# Side-chain preferences of an antibody Fv against a CdiI immunity protein domain

An acidic surface interspersed with aromatic rings poses a double problem: a binder must cover the rings without stripping water from carboxylates it cannot pair. The site examined here, on a CdiI immunity protein domain-containing protein from Actinomycetota, presented this mixture across loops and adjoining helices.

Target sequence: MRNVDEASELTHFLSVYYGEDFETWWSGLDQYLDDDPPEDQQELIQEIEHVLADRTRTDEQLGDLLESRGFYGYLSDTPGGYRGWLEEIARRVRAHLADA

Starting Fv: VH: QVQLPESGPRLVKPSETLSLTCSVSGEPNDDFMFPYTWIRQHPGKGLEWIGNINVFGYTNYSPSLKTRLTISIDTSKNQFYLRLNSATAADTAVYYCARLSSGIPIGILNPDDDNVWGQGTTVTVSS VL: DIVMTQSPLSLPVTPGEPASISCRSSQSLLGRNGIILLDWYLQKPGQSPQLLIYLASNRASGVPDRFSGSGSGTYFTLKISRVEAEDVGVYYCMQRLETPYTFGQGTKVEIK

Computed backbone of the complex, before any changes:
């Protein structure tokens, strides 16, 4: 069982699959879904939902949070921003789990 | 190859709505990070970014145009639209539809696949 | 909005000679994780703009190596080591650190 700050599934997801050398925006997710079991995938969804439920956070503060967890992408100019990207990650993981 | 022809009326009367369509042909990119963008170029002047939309419907609008501006998408037709209400002579320009990448993975992104422009269409706002 | 200022606005050149265009931003274009959100475009006569340099220093595919970009913070330079006749047109810098994306005024490069 991972604690929230050090071994969270979101931190694992970001730092391993979206660190310095990811090649495309979705290849990291595809590799994660191949590598990690459904229990971890469910935990990832729950952590994303928890992060997004904090309505006091601006999108730049979300960017700061993701960067502190090892995310190397830049989304400040993207339609939907960091919030929209996390929502799309969660949507795709849910779709993958439903297909399994 | 992706192509982005712009279409719509070339003459618009003052106070009316300027409406343009961008038709996407070829291999469309339905990725969150590859928004479609409207840019205009005023006569004898430089480029002005208007706004963008991705295939999921998220938008960014230029603040100077935001109160008059709507950008929308019909994914079933592979079309994106520009509507600019209350047109004035200052809206006379060449209008471009473009696919310009947003979001950057460090060291990997090649924007050539993400940097496609239409040929442009001239819109004149005049009585 | 981030203001982008180019210099010079007009640049007559002799083929074979070097050319240099500068671009200054009203604030740093350094984004998260050290990326520099500054691109250069070339609009050749009668054409749509085309990407030339991305992220300050990376040449787009098919762009000859006589083109190079450099700079950081608020000051950026595009250099052409040996100008050719096909290089005429208007060069724009553009920031994409934040929306609205903004362009410099353009630098018109033409043969003397």
């Amino acid at each position: 069982m991972r604690n929230v700050d050090e071994a969270s599934e979101l931190t694992h997801f970001l730092s391993v699959y979206y660190g310095e050398d990811f090649e495309t925006w979705w290849s990291g997710l595809d590799q994660y879904l191949d590598d990690d079991p459904p229990e971890d995938q469910q935990e990832l969804i729950q952590e994303i939902e928890h992060v997004l439920a904090d309505r006091t956070r601006t999108d730049e503060q979300l960017g700061d949070l993701l960067e502190s967890r090892g995310f190397y992408g830049y989304l400040s100019d993207t339609p939907g921003g960091y919030r929209g990207w996390l929502e799309e990650i969660a949507r795709r993981v849910r779709a993958h789990l439903a297909d399994a | 190859q992706v192509q982005l022809p712009e279409s719509g009326p070339r003459l618009v009367k003052p106070s009316e709505t300027l409406s343009l369509t961008c038709s996407v042909s070829g291999e469309p990119n339905d990725d969150f990070m590859f928004p479609y963008t409207w840019i205009r170029q005023h006569p004898g002047k430089g480029l002005e970014w208007i706004g963008n939309i991705n295939v999921f419907g998220y938008t960014n609008y230029s603040p100077s145009l935001k109160t008059r501006l709507t950008i929308s998408i019909d994914t079933s037709k592979n079309q994106f639209y520009l509507r600019l209400n209350s047109a004035t002579a200052a809206d006379t320009a060449v209008y471009y539809c473009a696919r310009l990448s947003s979001g950057i993975p460090i060291g990997i992104l090649n924007p050539d696949d993400d940097n496609v422009w239409g040929q442009g269409t001239t819109v004149t706002v005049s009585s | 909005d981030i203001v982008m200022t180019q210099s010079p606005l007009s640049l007559p050149v002799t083929p074979g000679e070097p050319a240099s265009i500068s671009c200054r931003s009203s604030q740093s274009l350094l984004g998260r994780n050290g990326i520099i959100l500054l691109d250069w475009y070339l609009q050749k006569p009668g054409q749509s703009p085309q990407l030339l340099i991305y992220l300050a220093s990376n040449r787009a595919s098919g762009v000859p190596d006589r083109f190079s970009g450099s700079g950081s913070g608020t000051y950026f330079t595009l250099k052409i080591s040996r100008v050719e006749a096909e290089d005429v047109g208007v060069y724009y810098c553009m920031q994409r650190l934040e929306t609205p994306y903004t362009f410099g005024q353009g630098t018109k490069v033409e043969i003397k």

Nothing was assayed, and all structures and effects on binding were model predictions. Numbering ran sequentially along each chain. Antibody residues are labelled heavy or light; unlabelled residues belong to the target. Each mutant was built on and compared with the reference, the best design at that point.

## The Y72 and W26 surfaces

Once heavy I106K was made, the predicted interaction with the target was preserved. The lysine kept this CDR-H3 position against Y72 and also reached E20, its methylenes perhaps standing in for isoleucine. Heavy D31 gained a salt bridge with R92 and light I35 lost Y74. The starting design remained the reference.

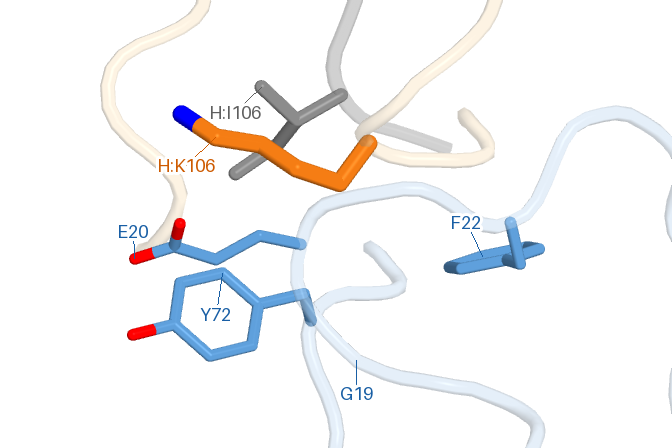
Heavy I106K near target E20, F22 and Y72, with the old side chain gray, the new one orange and target residues blue. Throughout, dashed lines are the polar contacts of just the one model drawn; a bond that most other predictions lack is treated as absent in the text.

The light N33F mutant was expected to bind more tightly than the reference. In CDR-L1, asparagine had touched only Y72, whereas phenylalanine lay against both Y72 and E67, probably burying more nonpolar surface. Light R96 also gained a salt bridge with D77, and the light Y101 hydrogen bond moved to the D77 backbone. This mutant became the reference.

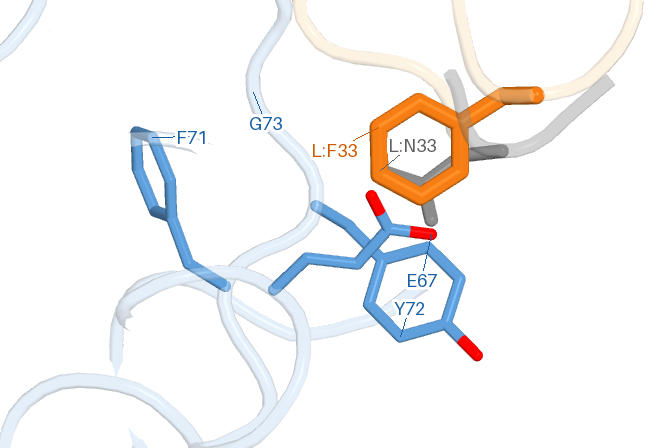
Light N33F beside target E67, F71 and Y72.

In predicted binding, the heavy F32L mutant was improved. The CDR-H1 phenylalanine had contacted T78, G84 and W85; leucine rested on W26 instead. Heavy I106 gained Y74, while light Y101 stopped packing on D77. The smaller side chain may have let the loops settle better, although the contacts alone did not establish this. The new reference carried both light N33F and heavy F32L.

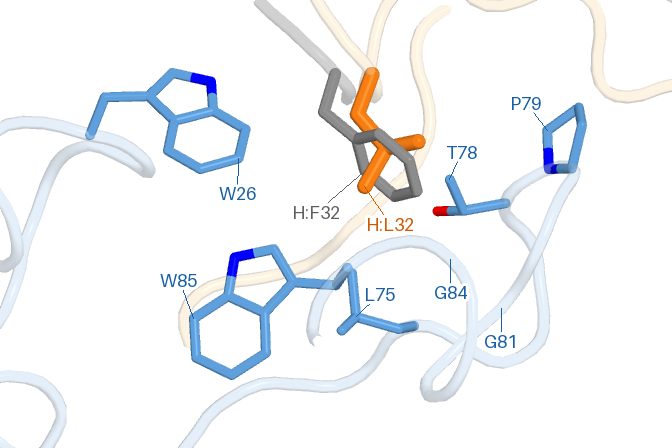
Heavy F32L among target W26, T78, G84 and W85.

## The P79 loop and its neighbours

Once heavy P35E was introduced, the modelled interaction was severely undermined. The proline had sat against P79, but the mutant could not be placed reliably on the target. Exchanging a rigid, nonpolar ring for a carboxylate near D77 plausibly disturbed both loop shape and electrostatics.

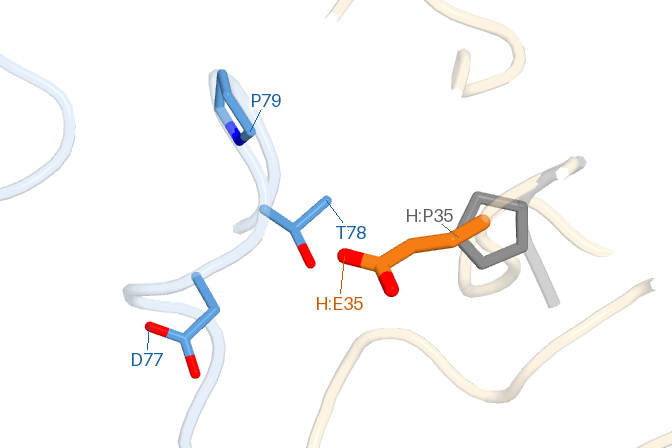
Heavy P35E near target D77, T78 and P79.

The heavy N54I mutant was predicted to bind less tightly than the reference. Both residues touched P79 from CDR-H2, but only asparagine could donate a side-chain hydrogen bond to its backbone. New contacts of heavy M33 with W26 and light Y101 with D77 apparently did not repay that loss.

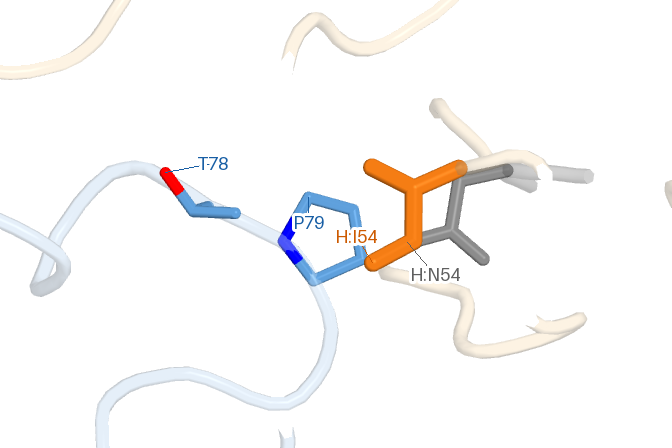
Heavy N54I beside target T78 and P79.

For heavy Y58R, computed binding was greatly impaired. The CDR-H2 tyrosine had covered P79, G80 and G84 and hydrogen-bonded to E87. Arginine kept P79 and formed a salt bridge with E87 but left both glycines, and light R32 lost its hydrogen bond to Y82. Glycines expose flat backbone, which a ring probably covered better than a flexible, charged chain.

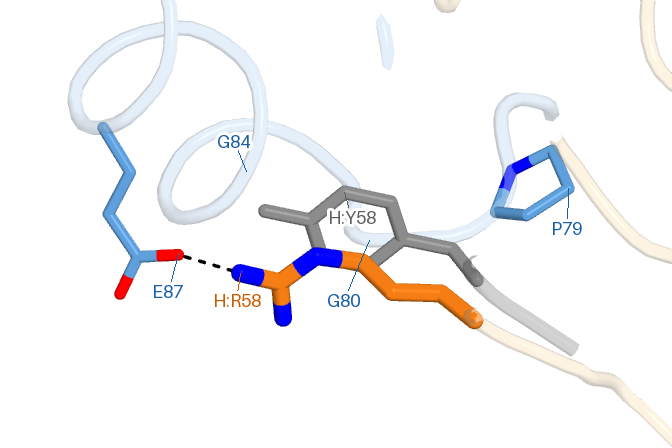
Heavy Y58R with target P79, G80, G84 and E87.

Once light L37Y was made, the predicted interaction was weakened. Tyrosine touched Y74 as the CDR-L1 leucine had, but heavy I104 lost its packing and backbone hydrogen bond with Y74, and heavy S102 stopped packing on T78. Despite new backbone hydrogen bonds from heavy G103 to W25 and light L97 to Y74, the larger ring seemed to crowd CDR-H3.

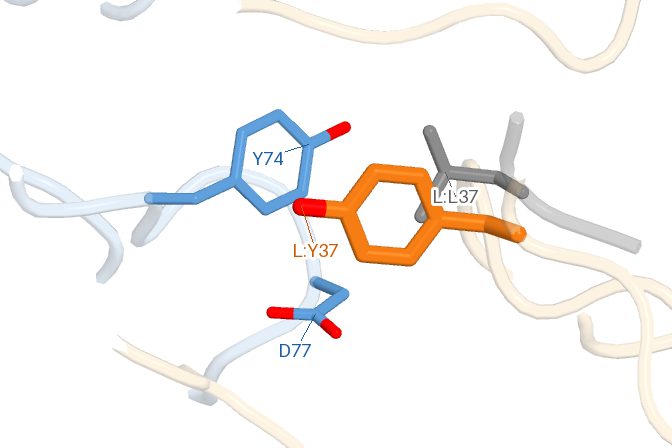
Light L37Y near target Y74 and D77.

The heavy Y58F mutant was expected to bind about as well as the reference, and was not adopted. Phenylalanine still covered P79, G80 and G84 without hydrogen-bonding to E87, while heavy P105 lost W25 and heavy I106 lost G73. Together with the arginine result, this suggested that the ring mattered more than a polar link to E87.

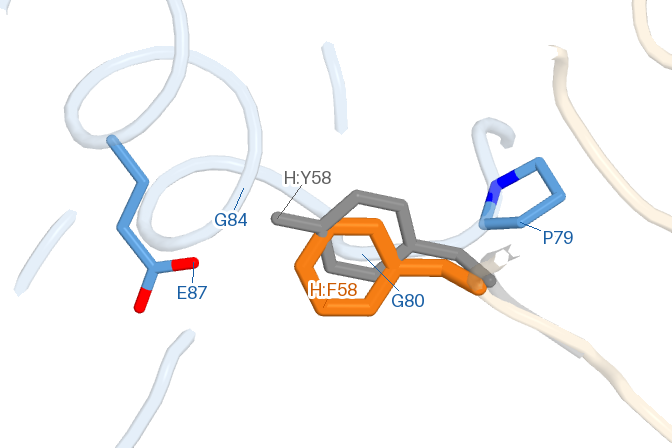
Heavy Y58F with target P79, G80, G84 and E87.

## D77 and the aromatic patches

In predicted binding, the light Y101I mutant was impaired. The CDR-L3 tyrosine had hydrogen-bonded to the D77 backbone, whereas the shorter isoleucine, lacking a hydroxyl, made no lasting target contact. Heavy I106 also lost Y74, although heavy M33 gained W26.

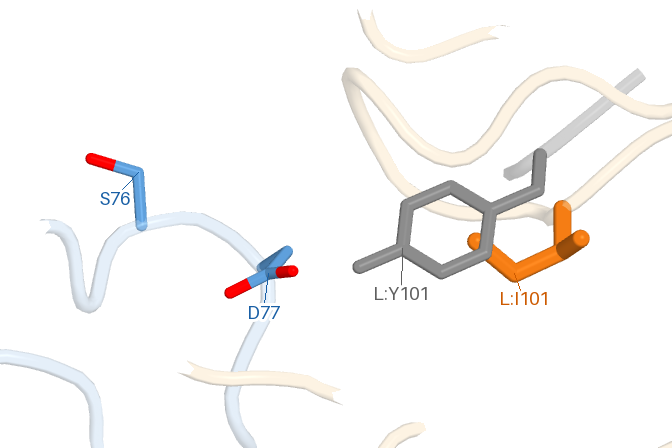
Light Y101I near target S76 and D77.

Once heavy P105E was introduced, the modelled interaction was maintained, and the reference stood. Glutamate retained the CDR-H3 proline's packing on F22 and W25 and added a hydrogen bond to W25, while heavy I106 lost G73. That bond may have offset the cost of bringing another charge to an acidic surface.

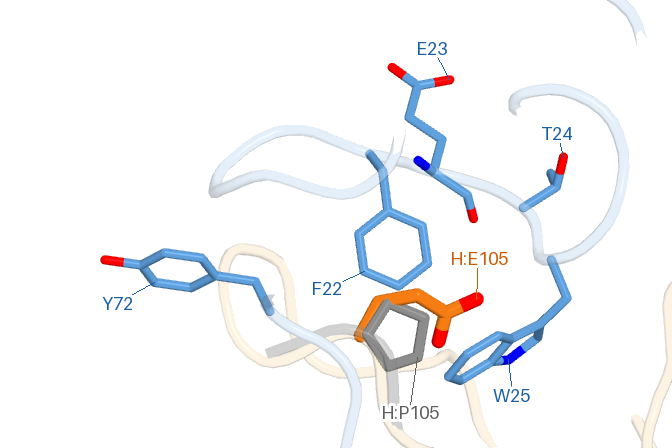
Heavy P105E beside target F22, E23 and W25.

The light F33R mutant was predicted to bind less tightly than the reference. Arginine kept contact with E67 and Y72, adding a salt bridge to E67 and a hydrogen bond to the F71 backbone. These polar gains may not have covered the cost of desolvation and the loss of a phenyl ring against Y72.

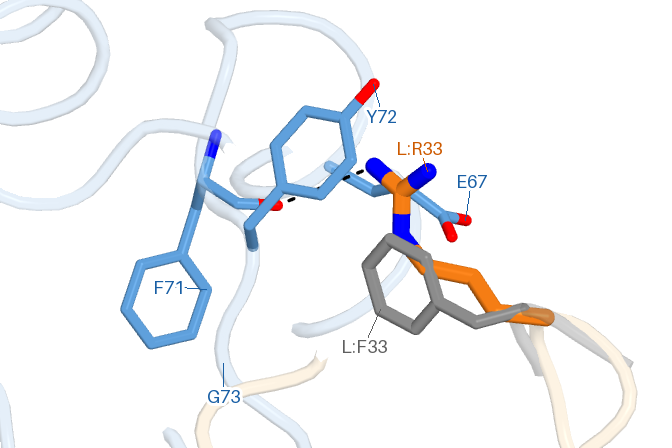
Light F33R beside target E67, F71 and Y72.

For light L37W, computed binding was sharply impaired. Tryptophan still met Y74, but light I35 lost that residue, and heavy S102 lost its packing on D77 as light Y101 gained it. The penalty grew from tyrosine to tryptophan, consistent with a space suited to leucine.

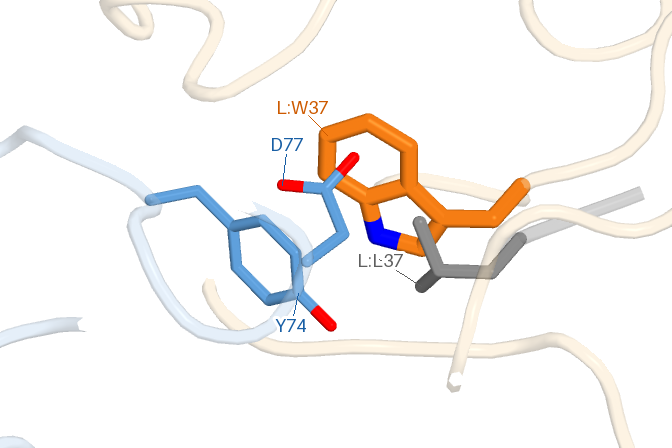
Light L37W near target Y74 and D77.

Once heavy M33Y was made, the predicted interaction was essentially preserved, so methionine was retained. The CDR-H1 methionine had touched W25 and L75, and tyrosine touched only W25. An aromatic contact with the indole possibly made up for the loss of L75.

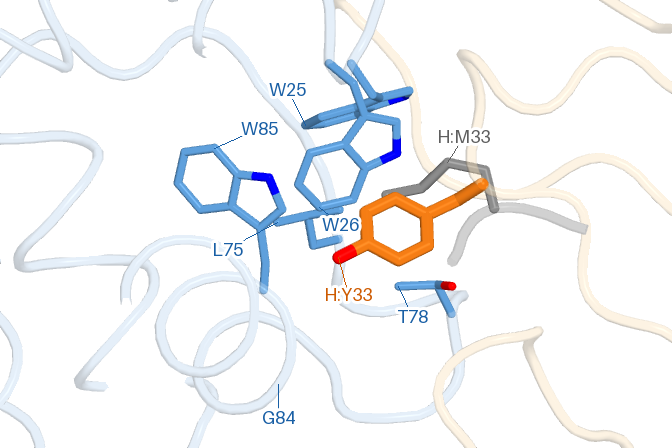
Heavy M33Y among target W25, W26 and L75.

## The Y72 to D77 segment

The light F33L mutant was expected to bind less tightly than the reference. Leucine kept E67 but lost Y72, while heavy M33 gained W26. Since asparagine, arginine and leucine all fared worse than phenylalanine, the position appeared to favor an aromatic ring spanning E67 and Y72.

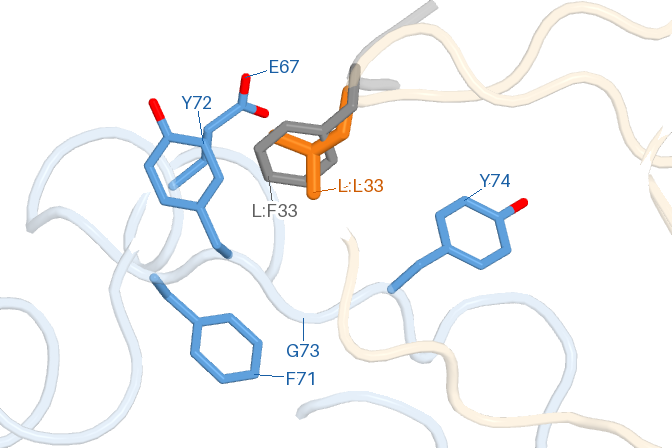
Light F33L beside target E67 and Y72.

In predicted binding, the light I35A mutant was impaired. The CDR-L1 isoleucine had rested on Y74, whereas alanine made no persistent contact. Heavy S102 also lost its hydrogen bond and packing with T78, and heavy I106 lost G73, suggesting that the isoleucine helped seat CDR-H3 as well.

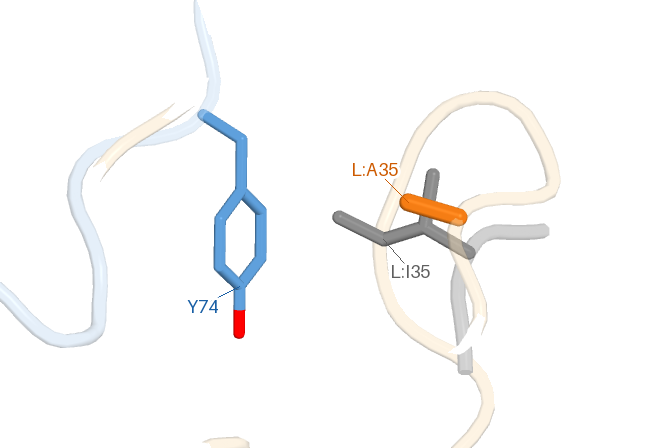
Light I35A near target Y74.

Once light Y101L was introduced, the modelled interaction was undermined. Like isoleucine, leucine gave up the hydrogen bond to the D77 backbone and found no stable partner. With no other contact changing, the loss of tyrosine's reach and hydroxyl was the likeliest cause.

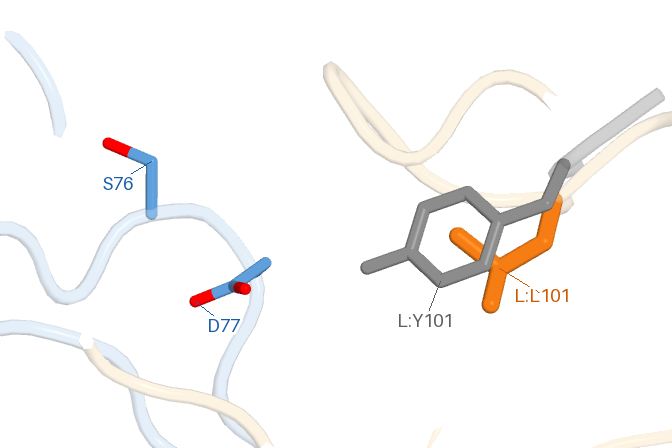
Light Y101L near target S76 and D77.

The heavy I106Q mutant was predicted to bind less tightly than the reference. Glutamine retained the backbone hydrogen bond and packing with Y72 but lost G73 and Y74, while the heavy G103 backbone gained a bond to W25. Its amide probably covered this loop less well than isoleucine. Lysine had been tolerated, but it reached E20 and was tested before heavy I106 contacted G73 or Y74.

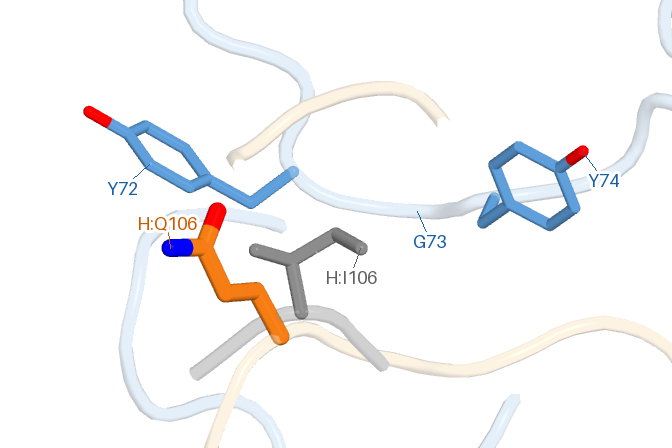
Heavy I106Q with target Y72, G73 and Y74.

For heavy P105G, computed binding was impaired. Proline had packed against F22 and W25, whereas glycine merely grazed these rings, Y72 and G73. Heavy S102 lost its hydrogen bond to T78, and heavy I106 lost G73 and Y74. Because glutamate was tolerated, the position seemed to need a side chain more than proline specifically.

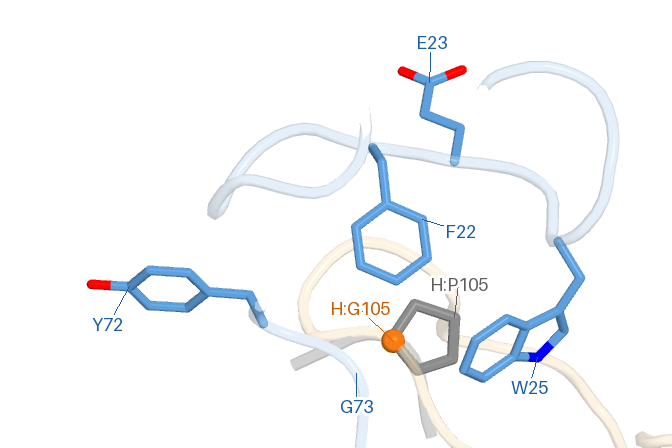
Heavy P105G near target F22, W25, Y72 and G73.

## What the target favored

The best design combined light N33F with heavy F32L. It had a confidently modelled interface and was predicted to bind far better than the starting Fv.

Final Fv: VH: QVQLPESGPRLVKPSETLSLTCSVSGEPNDDLMFPYTWIRQHPGKGLEWIGNINVFGYTNYSPSLKTRLTISIDTSKNQFYLRLNSATAADTAVYYCARLSSGIPIGILNPDDDNVWGQGTTVTVSS VL: DIVMTQSPLSLPVTPGEPASISCRSSQSLLGRFGIILLDWYLQKPGQSPQLLIYLASNRASGVPDRFSGSGSGTYFTLKISRVEAEDVGVYYCMQRLETPYTFGQGTKVEIK

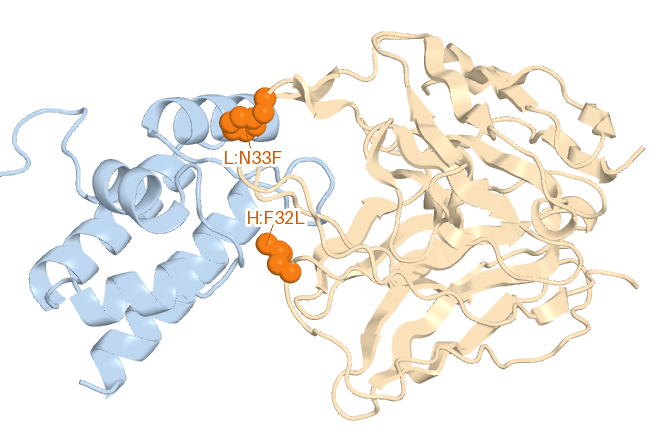
The final complex, with the target pale blue, the Fv pale orange and side chains differing from the start as orange spheres.

The predictions favored close-fitting cover of the target's rings. Around Y72 and Y74, this meant phenylalanine at light 33 and aliphatic side chains at light 35, light 37 and heavy 106. Near W25 and W26, they favored leucine over phenylalanine at heavy 32, and accepted methionine or tyrosine at heavy 33 and proline or glutamate at heavy 105. The P79 region suited proline at heavy 35 and an aromatic ring at heavy 58.

Hydrogen bonds to the target backbone, from heavy N54 and light Y101, appeared worth keeping. Heavy S102 to I104 also engaged Y74, D77 and T78, and light R32 and R96 paired with acidic residues, though none was substituted.

The predictions disfavored large rings at light 37, truncation at light 35 or heavy 105, glutamine at heavy 106 and glutamate at heavy 35. Despite the site's acidity, trading a well-placed aromatic ring for arginine lowered predicted binding at both light 33 and heavy 58, even though a salt bridge formed.